# A nanobody against 5,10-methylenetetrahydrofolate reductase

A threonine flanked by aspartates marks this site on 5,10-methylenetetrahydrofolate reductase, an enzyme of folate metabolism. It lies on a strand, between a helix and a loop that both carry charged side chains.

Target sequence: MILTKLVPYNDIKKQLDKKNKIGIVSCNSCAKICGTGGEKEMVKLSERLKKEKYSVVDTDLIGAPCMINQLKKDELKGDTTIVLACVSGIYNLKKIFPKKKIIPGLKTIGLAAIDKNNKPRLIKRLED

Starting nanobody: QVQLVESGGGLVQPGGSLRLSCAASGFPVEYRGMAWFRQAPGKEREGVSWLRNLGDTPTYVDSVKDRFTISRHNANNTVYLQMNMLKPEDTAIYYCAAGISGRKPRTEGEVAYWGQGTQVTVSS

The two are predicted to dock like this:
Amino acid sequence: MILTKLVPYNDIKKQLDKKNKIGIVSCNSCAKICGTGGEKEMVKLSERLKKEKYSVVDTDLIGAPCMINQLKKDELKGDTTIVLACVSGIYNLKKIFPKKKIIPGLKTIGLAAIDKNNKPRLIKRLED
Amino acid sequence: QVQLVESGGGLVQPGGSLRLSCAASGFPVEYRGMAWFRQAPGKEREGVSWLRNLGDTPTYVDSVKDRFTISRHNANNTVYLQMNMLKPEDTAIYYCAAGISGRKPRTEGEVAYWGQGTQVTVSS
Repeated sequence: MILTKLVPYNDIKKQLDKKNKIGIVSCNSCAKICGTGGEKEMVKLSERLKKEKYSVVDTDLIGAPCMINQLKKDELKGDTTIVLACVSGIYNLKKIFPKKKIIPGLKTIGLAAIDKNNKPRLIKRLED
Repeated sequence: QVQLVESGGGLVQPGGSLRLSCAASGFPVEYRGMAWFRQAPGKEREGVSWLRNLGDTPTYVDSVKDRFTISRHNANNTVYLQMNMLKPEDTAIYYCAAGISGRKPRTEGEVAYWGQGTQVTVSS
């Protein structure tokens, strides 16, 4: 599995305009296990953006966006999408939606193994 | 723990009205597709009305259009079904359903969580 950490909120916010119609997509596998995505983190980001008067027009949970067959071209609203997924999921979303502004919401750290308590442990760090 | 609890069912005369409530806990209803399904005696469970996440236009099965209204109240984490001009053929157990995603859960395979159901009986 892929280990991720959150991109700082202010680094995401720098890429936004108040006129953007924002979607938020989250991976519901690796990112959920890492606690960097899934429903809770997606909702938290959406509510924070709304409190700051941004227009959040869509949210979606995708089981594994790194699997291209789980992506549907016709279902994502907005001109700008924040993606809570590893680099593989971001790659596929950019491929499927080449005209959307895709903002990475996670930084990919490396490879991890899941222990018996469902906790990810880093086994190999990716180089910058 | 996710839980959906329906209430507001009962016995009503034809032409009457009922409001069903679905109180959700363990997740915010605003961020999931929400639906009402019903199962009449001897029939398969069928979808009745649907909302997608973040306040889109509701959809309805044709037999209840202009009579039923689905709505969502985010502050109390509750979904409603206002049922007007009730007919005997509306008699069923009504189930609240939460989708696996923010999309409308059109089929049972797209439902992550079910309520226990509430009986609606429209008697002549």

All structures and all gains or losses in binding are computed predictions, unchecked by experiment. Numbering runs sequentially along each chain, without an antibody scheme.

Initially, the binder's CDR1 loop lies against the target's helix, CDR2 meets the strand at Asp58 and Thr59, and CDR3 reaches Asp60 and Glu75. Each step makes substitutions in the reference, the best design so far, and only a variant that comes out ahead replaces it.

## I100K + K104P

In the binder's CDR3, Ile100 grazes the target's Leu61, and Lys104 has no lasting contact. What do I100K + K104P do?

The variant comes out far ahead in the prediction and becomes the reference. Lys100 still only grazes Leu61, and Pro104 makes no lasting contact, but their neighbours gain. The backbone of Gly102 hydrogen-bonds to the target's Asp60, while Arg103 adds a salt bridge to Asp58 and a hydrogen bond to Thr59's backbone. Proline may stiffen the loop, and lysine may suit the acidic strand, though their effects cannot be separated.

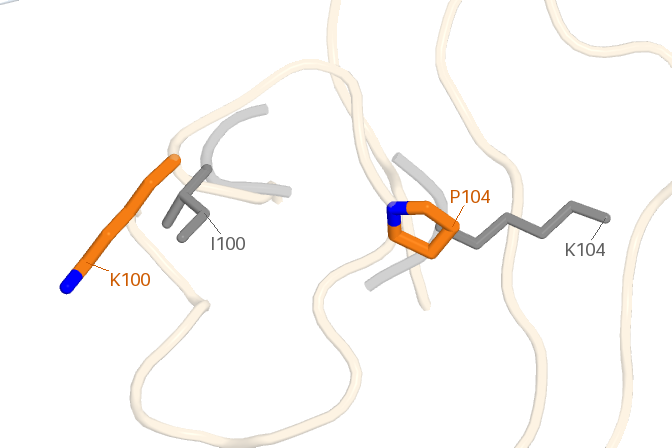
I100K + K104P, with old side chains gray and new ones orange; target residues, blue in close-ups, are too distant to appear here. Only one of the repeated predictions is pictured each time, with dashes for its possible hydrogen bonds; some don't hold up in repeat predictions, and the text doesn't count them.

## P28I + Y31K

In CDR1, Pro28 rests on the target's Val43. Tyr31 packs against the target's Val43, Ser46 and Thr59 and hydrogen-bonds to Ser46, Glu47 and Lys50. How do P28I + Y31K fare?

By the model, this variant is far less likely to bind. The nanobody sits differently, and neither new residue keeps a steady contact. Lysine might seem suited to Glu47, but probably cannot replace a ring's broad packing surface.

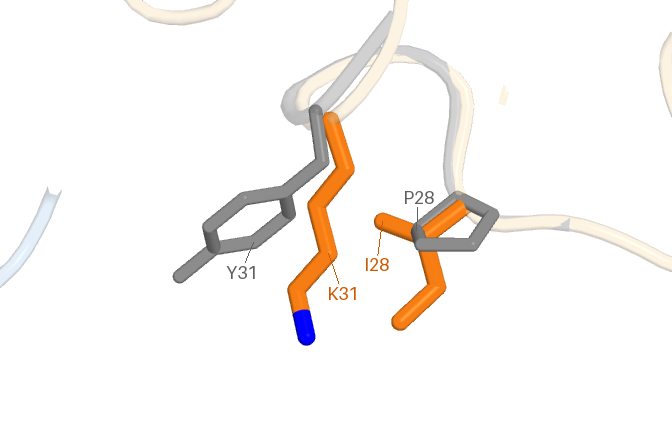
P28I + Y31K, with the old binder laid onto the new pose and no target residue near enough to draw.

## F27Y + N53L

The binder's Phe27, in CDR1, brushes the target's Glu39, while Asn53 in CDR2 hydrogen-bonds to Thr59, including its backbone. What follows from F27Y + N53L?

The pair falls far behind in the prediction, with no reliable placement on the target. Leucine is close to asparagine in size but its side chain cannot hydrogen-bond, a plausible cause, although Tyr27 may contribute.

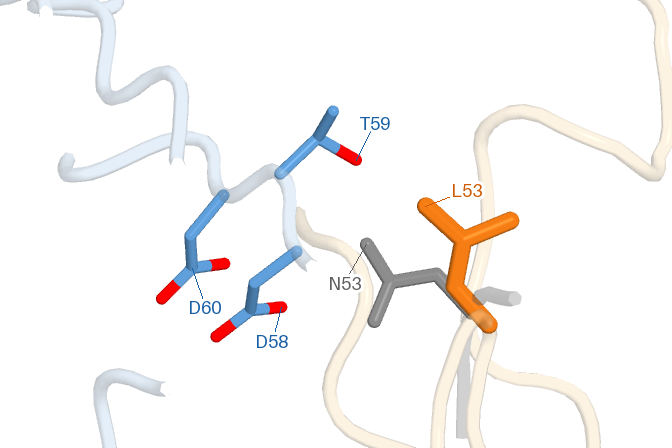
N53L, laid onto the earlier pose beside the target's Asp58, Thr59 and Asp60.

## R32K + R52H

The binder's Arg32, in CDR1, forms a salt bridge with the target's Glu39. Arg52 in CDR2 pairs with the target's Asp58 and lies against the like-charged Lys77. Do R32K + R52H help or hurt?

Binding is far less likely, by the model, and no convincing pose emerges. Lysine keeps the charge without arginine's broad hydrogen-bonding tip, and histidine is shorter and mostly neutral. Either could weaken a salt bridge.

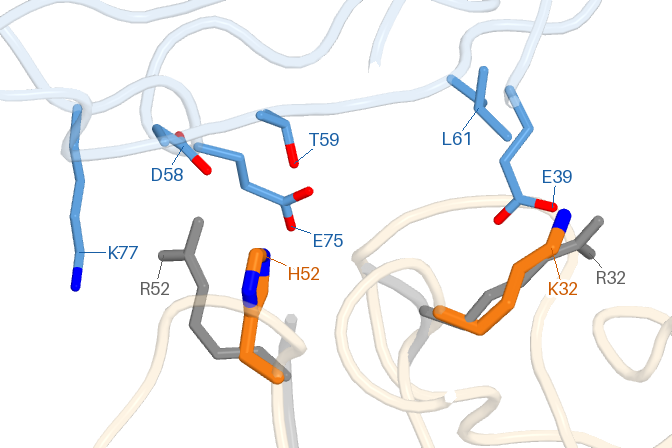
R32K + R52H, laid onto the earlier pose near the target's Glu39, Asp58 and Lys77.

## N53H + E110Y

The binder's Asn53 hydrogen-bonds to the target's Thr59, and Glu110 in CDR3 just reaches the target's Lys72. What happens with N53H + E110Y?

The prediction puts this design far behind and cannot settle its position. Histidine can hydrogen-bond, but its ring may not fit where the small amide meets the strand. Tyr110 also removes a negative charge near Lys72.

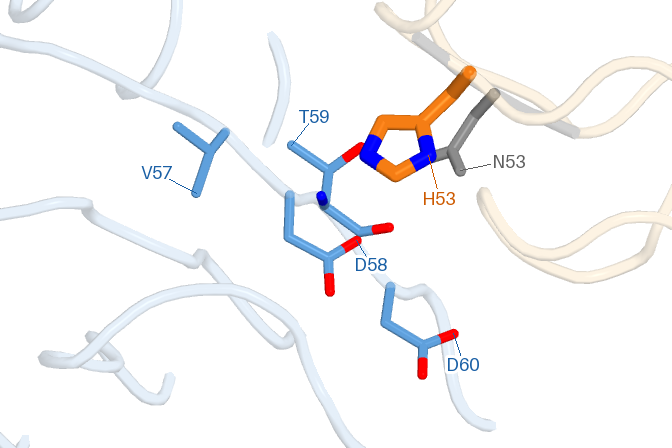
N53H near the target's strand from Val57 to Asp60.

## Y31E + G102N

The binder's Tyr31 spans the target's helix and Thr59, while the backbone of Gly102 bonds to the target's Asp60. Where do Y31E + G102N leave the design?

They leave it far behind in the prediction, without a dependable pose. Glutamate gives up the ring and brings negative charge near Glu47. Asparagine may also disturb a backbone shape that glycine adopts easily.

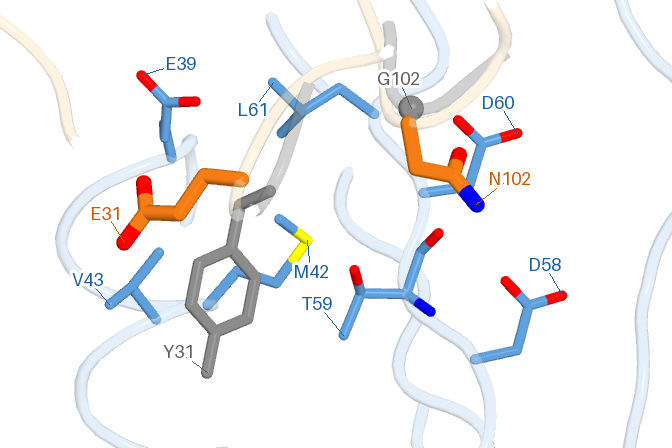
Y31E + G102N, laid onto the earlier pose near the target's Val43, Thr59 and Asp60.

## G99S

Gly99, near the beginning of the binder's CDR3, has no lasting contact with the target. What does G99S change?

The variant is more likely to bind, by the model, and becomes the reference, keeping Lys100 and Pro104. Ser99 makes no steady contact either, but the binder's Glu110 now forms a salt bridge with the target's Lys72. Serine is less flexible than glycine and may steady the loop in a useful shape.

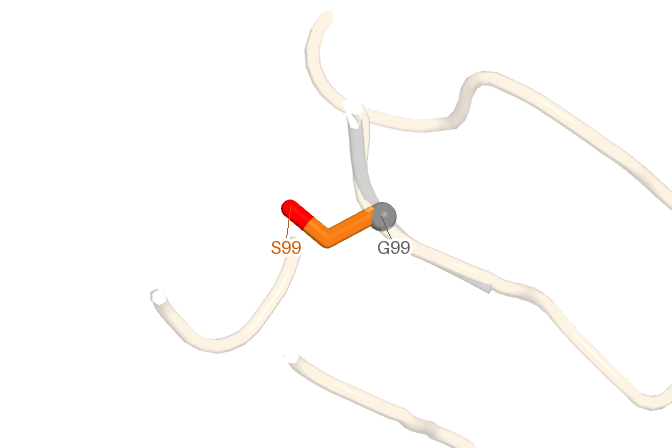
G99S, with no target residue close enough to draw.

## P28I + Y31N

The binder's Pro28 and Tyr31 share the target's Val43, and Tyr31 also bonds to polar groups along that helix. What comes of P28I + Y31N?

This pair comes out far behind in the prediction. The pose shifts, leaving both new residues without lasting contacts. Asparagine can hydrogen-bond but probably lacks tyrosine's reach and surface. Ile28 is present too, as it was alongside Lys31, so the cause remains shared.

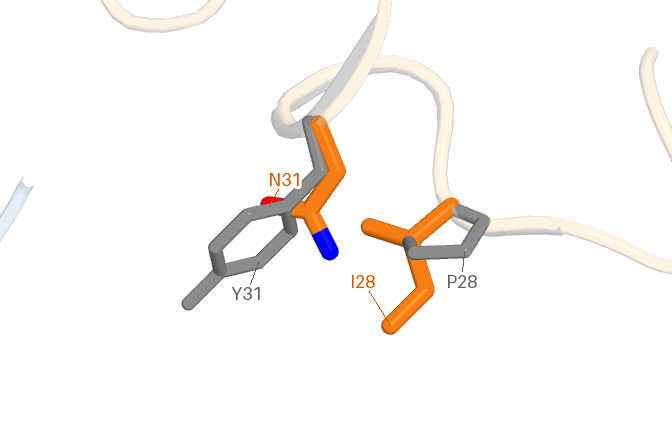
P28I + Y31N, with the old binder laid onto the new pose and no target residue within drawing range.

## R52K + S101F

The binder's Arg52 pairs with the target's Asp58 beside Lys77, and Ser101 in CDR3 skims Asp60 and Leu61. How does the design respond to R52K + S101F?

It becomes far less likely to bind, by the model, which finds no trustworthy pose. As with histidine earlier, position 52 may miss arginine's particular reach and shape. Alternatively, phenylalanine could crowd the strand.

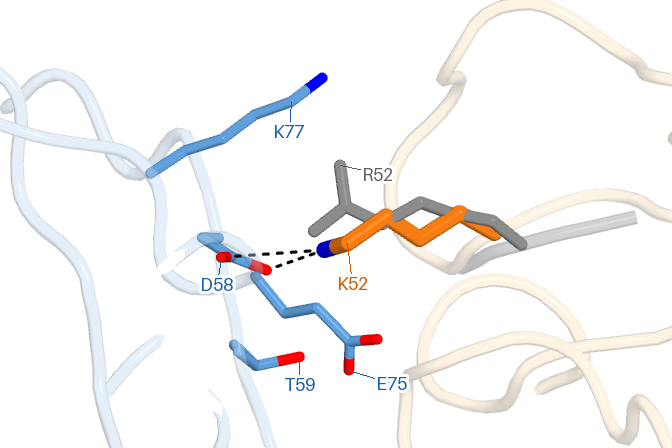
R52K near the target's Asp58, Thr59, Glu75 and Lys77.

## Y31H + R103Y

The binder's Tyr31 lies against the target's helix. Arg103 forms salt bridges with the target's Asp58 and Asp60, packs against Asp60, and hydrogen-bonds to the backbone at Thr59 and to Glu75. What is the effect of Y31H + R103Y?

The result lands far behind in the prediction, its placement unresolved. Histidine's smaller ring may not span tyrosine's partners, and Tyr103 offers the acidic patch no positive charge.

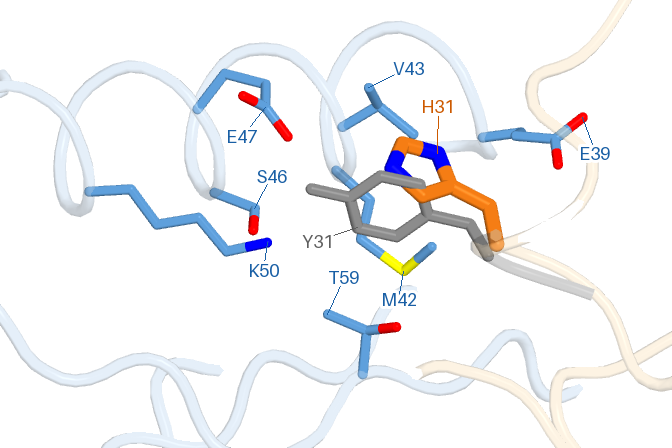
Y31H, laid onto the earlier pose near the target's Val43, Ser46, Glu47 and Lys50.

## Y31R + N53T

The binder's Tyr31 and Asn53 both touch the target's Thr59, by packing and hydrogen bonding respectively. What do Y31R + N53T bring?

By the model, they make binding far less likely, and no firm pose is found. Arginine has length but could be repelled by the target's Lys50. Threonine is polar, yet may be too short to reproduce asparagine's bonds.

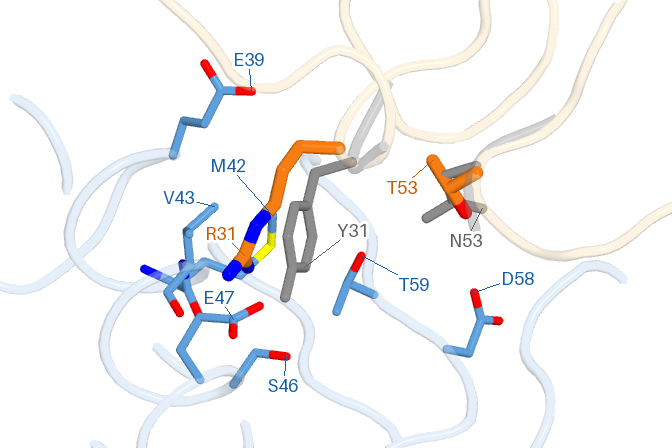
Y31R + N53T, laid onto the earlier pose near the target's Val43, Glu47, Asp58 and Thr59.

## P28K + K100V

The binder's Pro28 sits on the target's Val43, and Lys100 lightly touches the target's Asn28 and Leu61. How do P28K + K100V compare?

They come out far behind in the prediction. Lys28 trades the Val43 packing for a salt bridge with Glu47, against which Tyr31 now also packs. Val100 grazes Leu61, and the bridge from the binder's Glu110 to Lys72 disappears. The new charge pair apparently cannot offset the losses, which may include proline's rigidity.

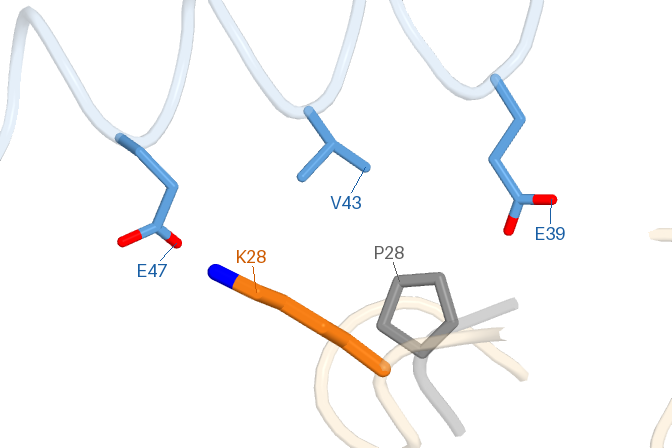
P28K near the target's Glu39, Val43 and Glu47.

## Y31W + E110R

The binder's Tyr31 packs and hydrogen-bonds along the target's helix, while Glu110 pairs with the target's Lys72. What results from Y31W + E110R?

Far less likely to bind, by the model, this variant has no credible pose. Tryptophan is aromatic but bulkier and lacks the hydroxyl. Arg110 would face a like charge in Lys72, so either substitution could be responsible.

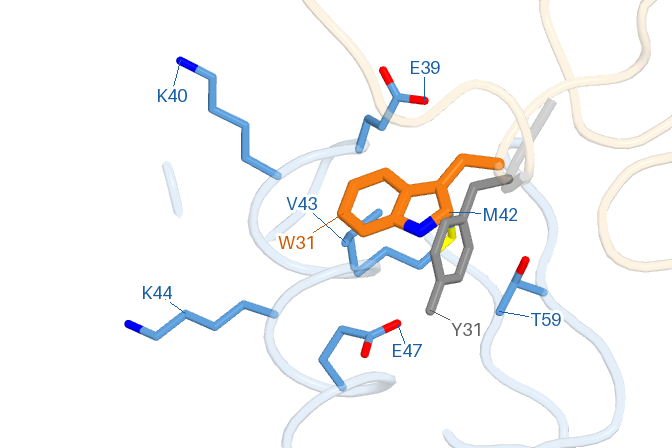
Y31W, laid onto the earlier pose near the target's Met42, Val43, Glu47 and Thr59.

## Y31F + R103T

The binder's Tyr31 hydrogen-bonds to the target's Ser46, Glu47 and Lys50, and Arg103 engages Asp58 and Asp60. How do Y31F + R103T turn out?

The prediction leaves them far behind, with the pose uncertain. Phenylalanine removes only the hydroxyl, which would be a clean test by itself. However, short, neutral Thr103 also gives up arginine's charge, so the hydroxyl's worth stays unknown.

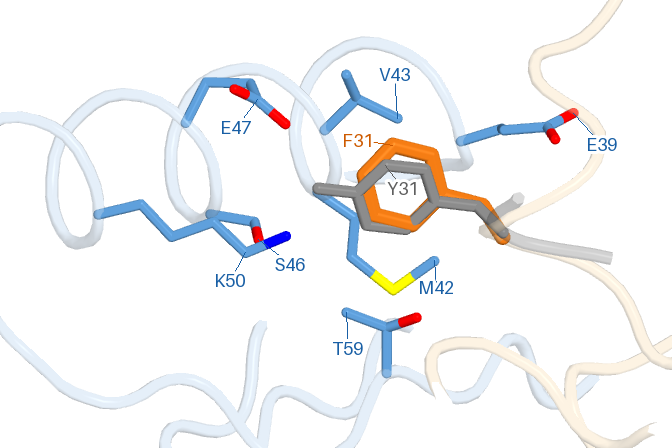
Y31F near the target's Val43, Ser46, Glu47 and Lys50.

## P28L + K100F

The binder's Pro28 packs against the target's Val43, while Lys100 brushes the target's Asn28 and Leu61. What do the larger hydrophobic groups of P28L + K100F do?

The model rates binding far less likely. Leu28 only grazes Val43, and Phe100 touches the same residues as lightly as lysine did. Tyr31 gains packing against Glu47 and Arg103 a salt bridge to Glu75, so the contacts explain the drop poorly. Losing proline's constraint or lysine's charge may matter.

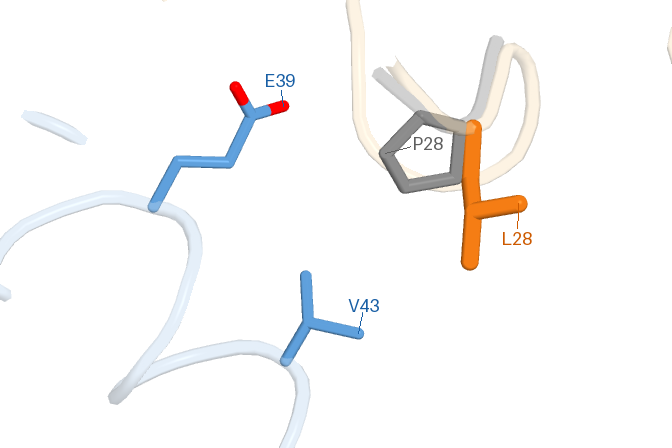
P28L near the target's Glu39 and Val43.

## Y31G + N53L

The binder's Tyr31 reaches from the target's helix to Thr59, where Asn53 hydrogen-bonds. What becomes of the design with Y31G + N53L?

It trails far behind in the prediction and cannot be placed with confidence. Glycine removes the side chain and leucine the polar amide, probably loosening the hold on helix and strand together.

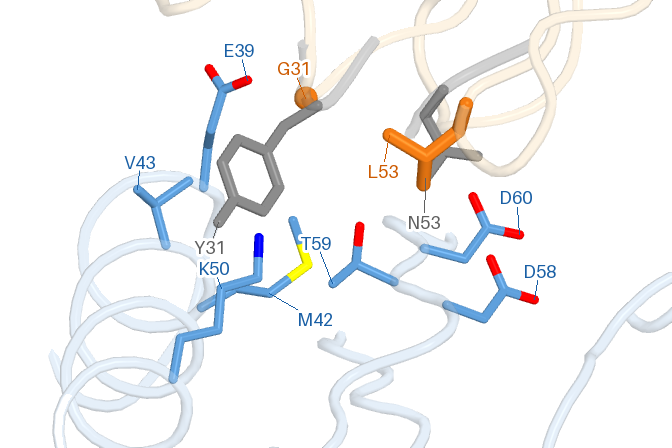
Y31G + N53L, laid onto the earlier pose near the target's Val43, Lys50 and Thr59.

## Y31D

The partners of the binder's Tyr31 include the target's hydrophobic Val43, acidic Glu47 and basic Lys50. What does Y31D do alone?

This single substitution makes binding far less likely, by the model, and leaves no reliable pose. Here the loss belongs to position 31. Aspartate may be repelled by Glu47, but the broader inference, consistent with every replacement tried, is that the site favors tyrosine's combination of ring and hydroxyl.

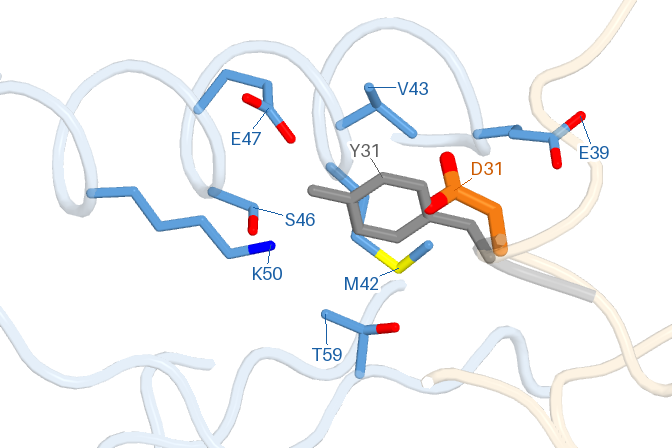
Y31D, laid onto the earlier pose near the target's Val43, Ser46, Glu47 and Lys50.

## R103Y

The binder's Arg103 sits among the target's Asp58, Thr59, Asp60 and Glu75. How does R103Y fare on its own?

It comes out far behind in the prediction. Tyr103 packs against Glu75 and Tyr31 gains packing on Glu47, but arginine's salt bridges and hydrogen bonds are gone. As Thr103 also hinted, a neutral side chain seems a poor match for clustered acids.

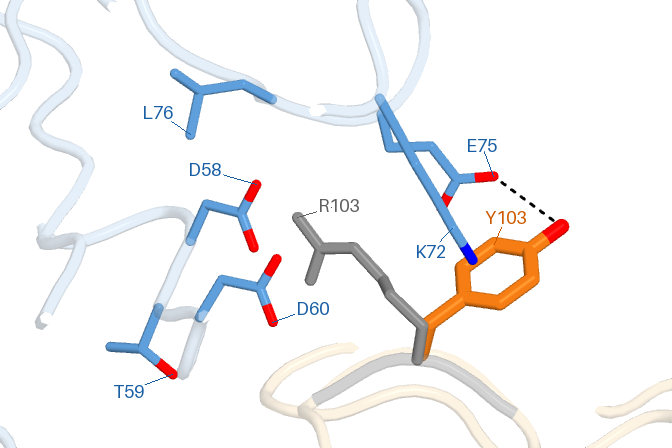
R103Y near the target's Asp58, Thr59, Asp60 and Glu75.

## What this target wants

The best design carries G99S + I100K + K104P. It comes out far ahead of the start in the prediction, with a moderately confident interface.

Final nanobody: QVQLVESGGGLVQPGGSLRLSCAASGFPVEYRGMAWFRQAPGKEREGVSWLRNLGDTPTYVDSVKDRFTISRHNANNTVYLQMNMLKPEDTAIYYCAASKSGRPPRTEGEVAYWGQGTQVTVSS

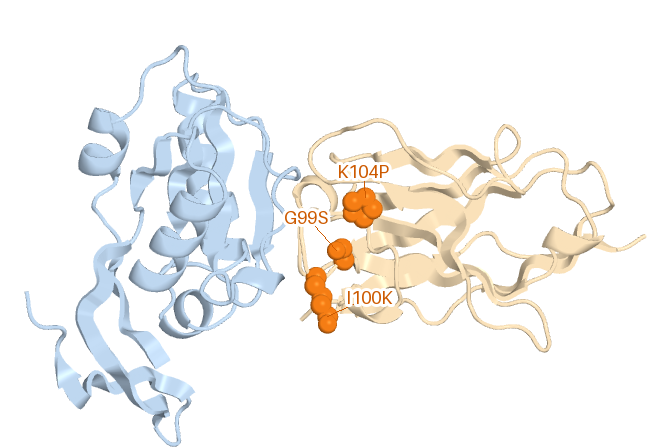
The final complex, with the target pale blue, the binder pale orange and the side chains that differ from the start as orange spheres.

The predictions favor tyrosine at binder position 31, packing between the target's helix and Thr59 while hydrogen-bonding to Ser46, Glu47 and Lys50. They also favor arginine at 103, facing the target's Asp58 and Asp60. Single substitutions support both choices.

Evidence from paired substitutions is less direct, but favors compact Pro28 against the target's Val43, the small amide of Asn53 at Thr59, and Arg32 and Arg52 opposite Glu39 and Asp58. It also supports flexible Gly102 beside Asp60 and acidic Glu110 opposite Lys72. The binder's Glu30, Leu54 and Asp56 contact the target's Lys50, strand and Lys77 respectively, but were never varied.

The modelled gains come from CDR3 residues that touch the target little or not at all, and that probably help position their neighbours. The predictions favor keeping Ser99, Lys100 and Pro104, and disfavor replacing Tyr31, neutralizing Arg103 or swapping the supporting contacts, even for similar side chains.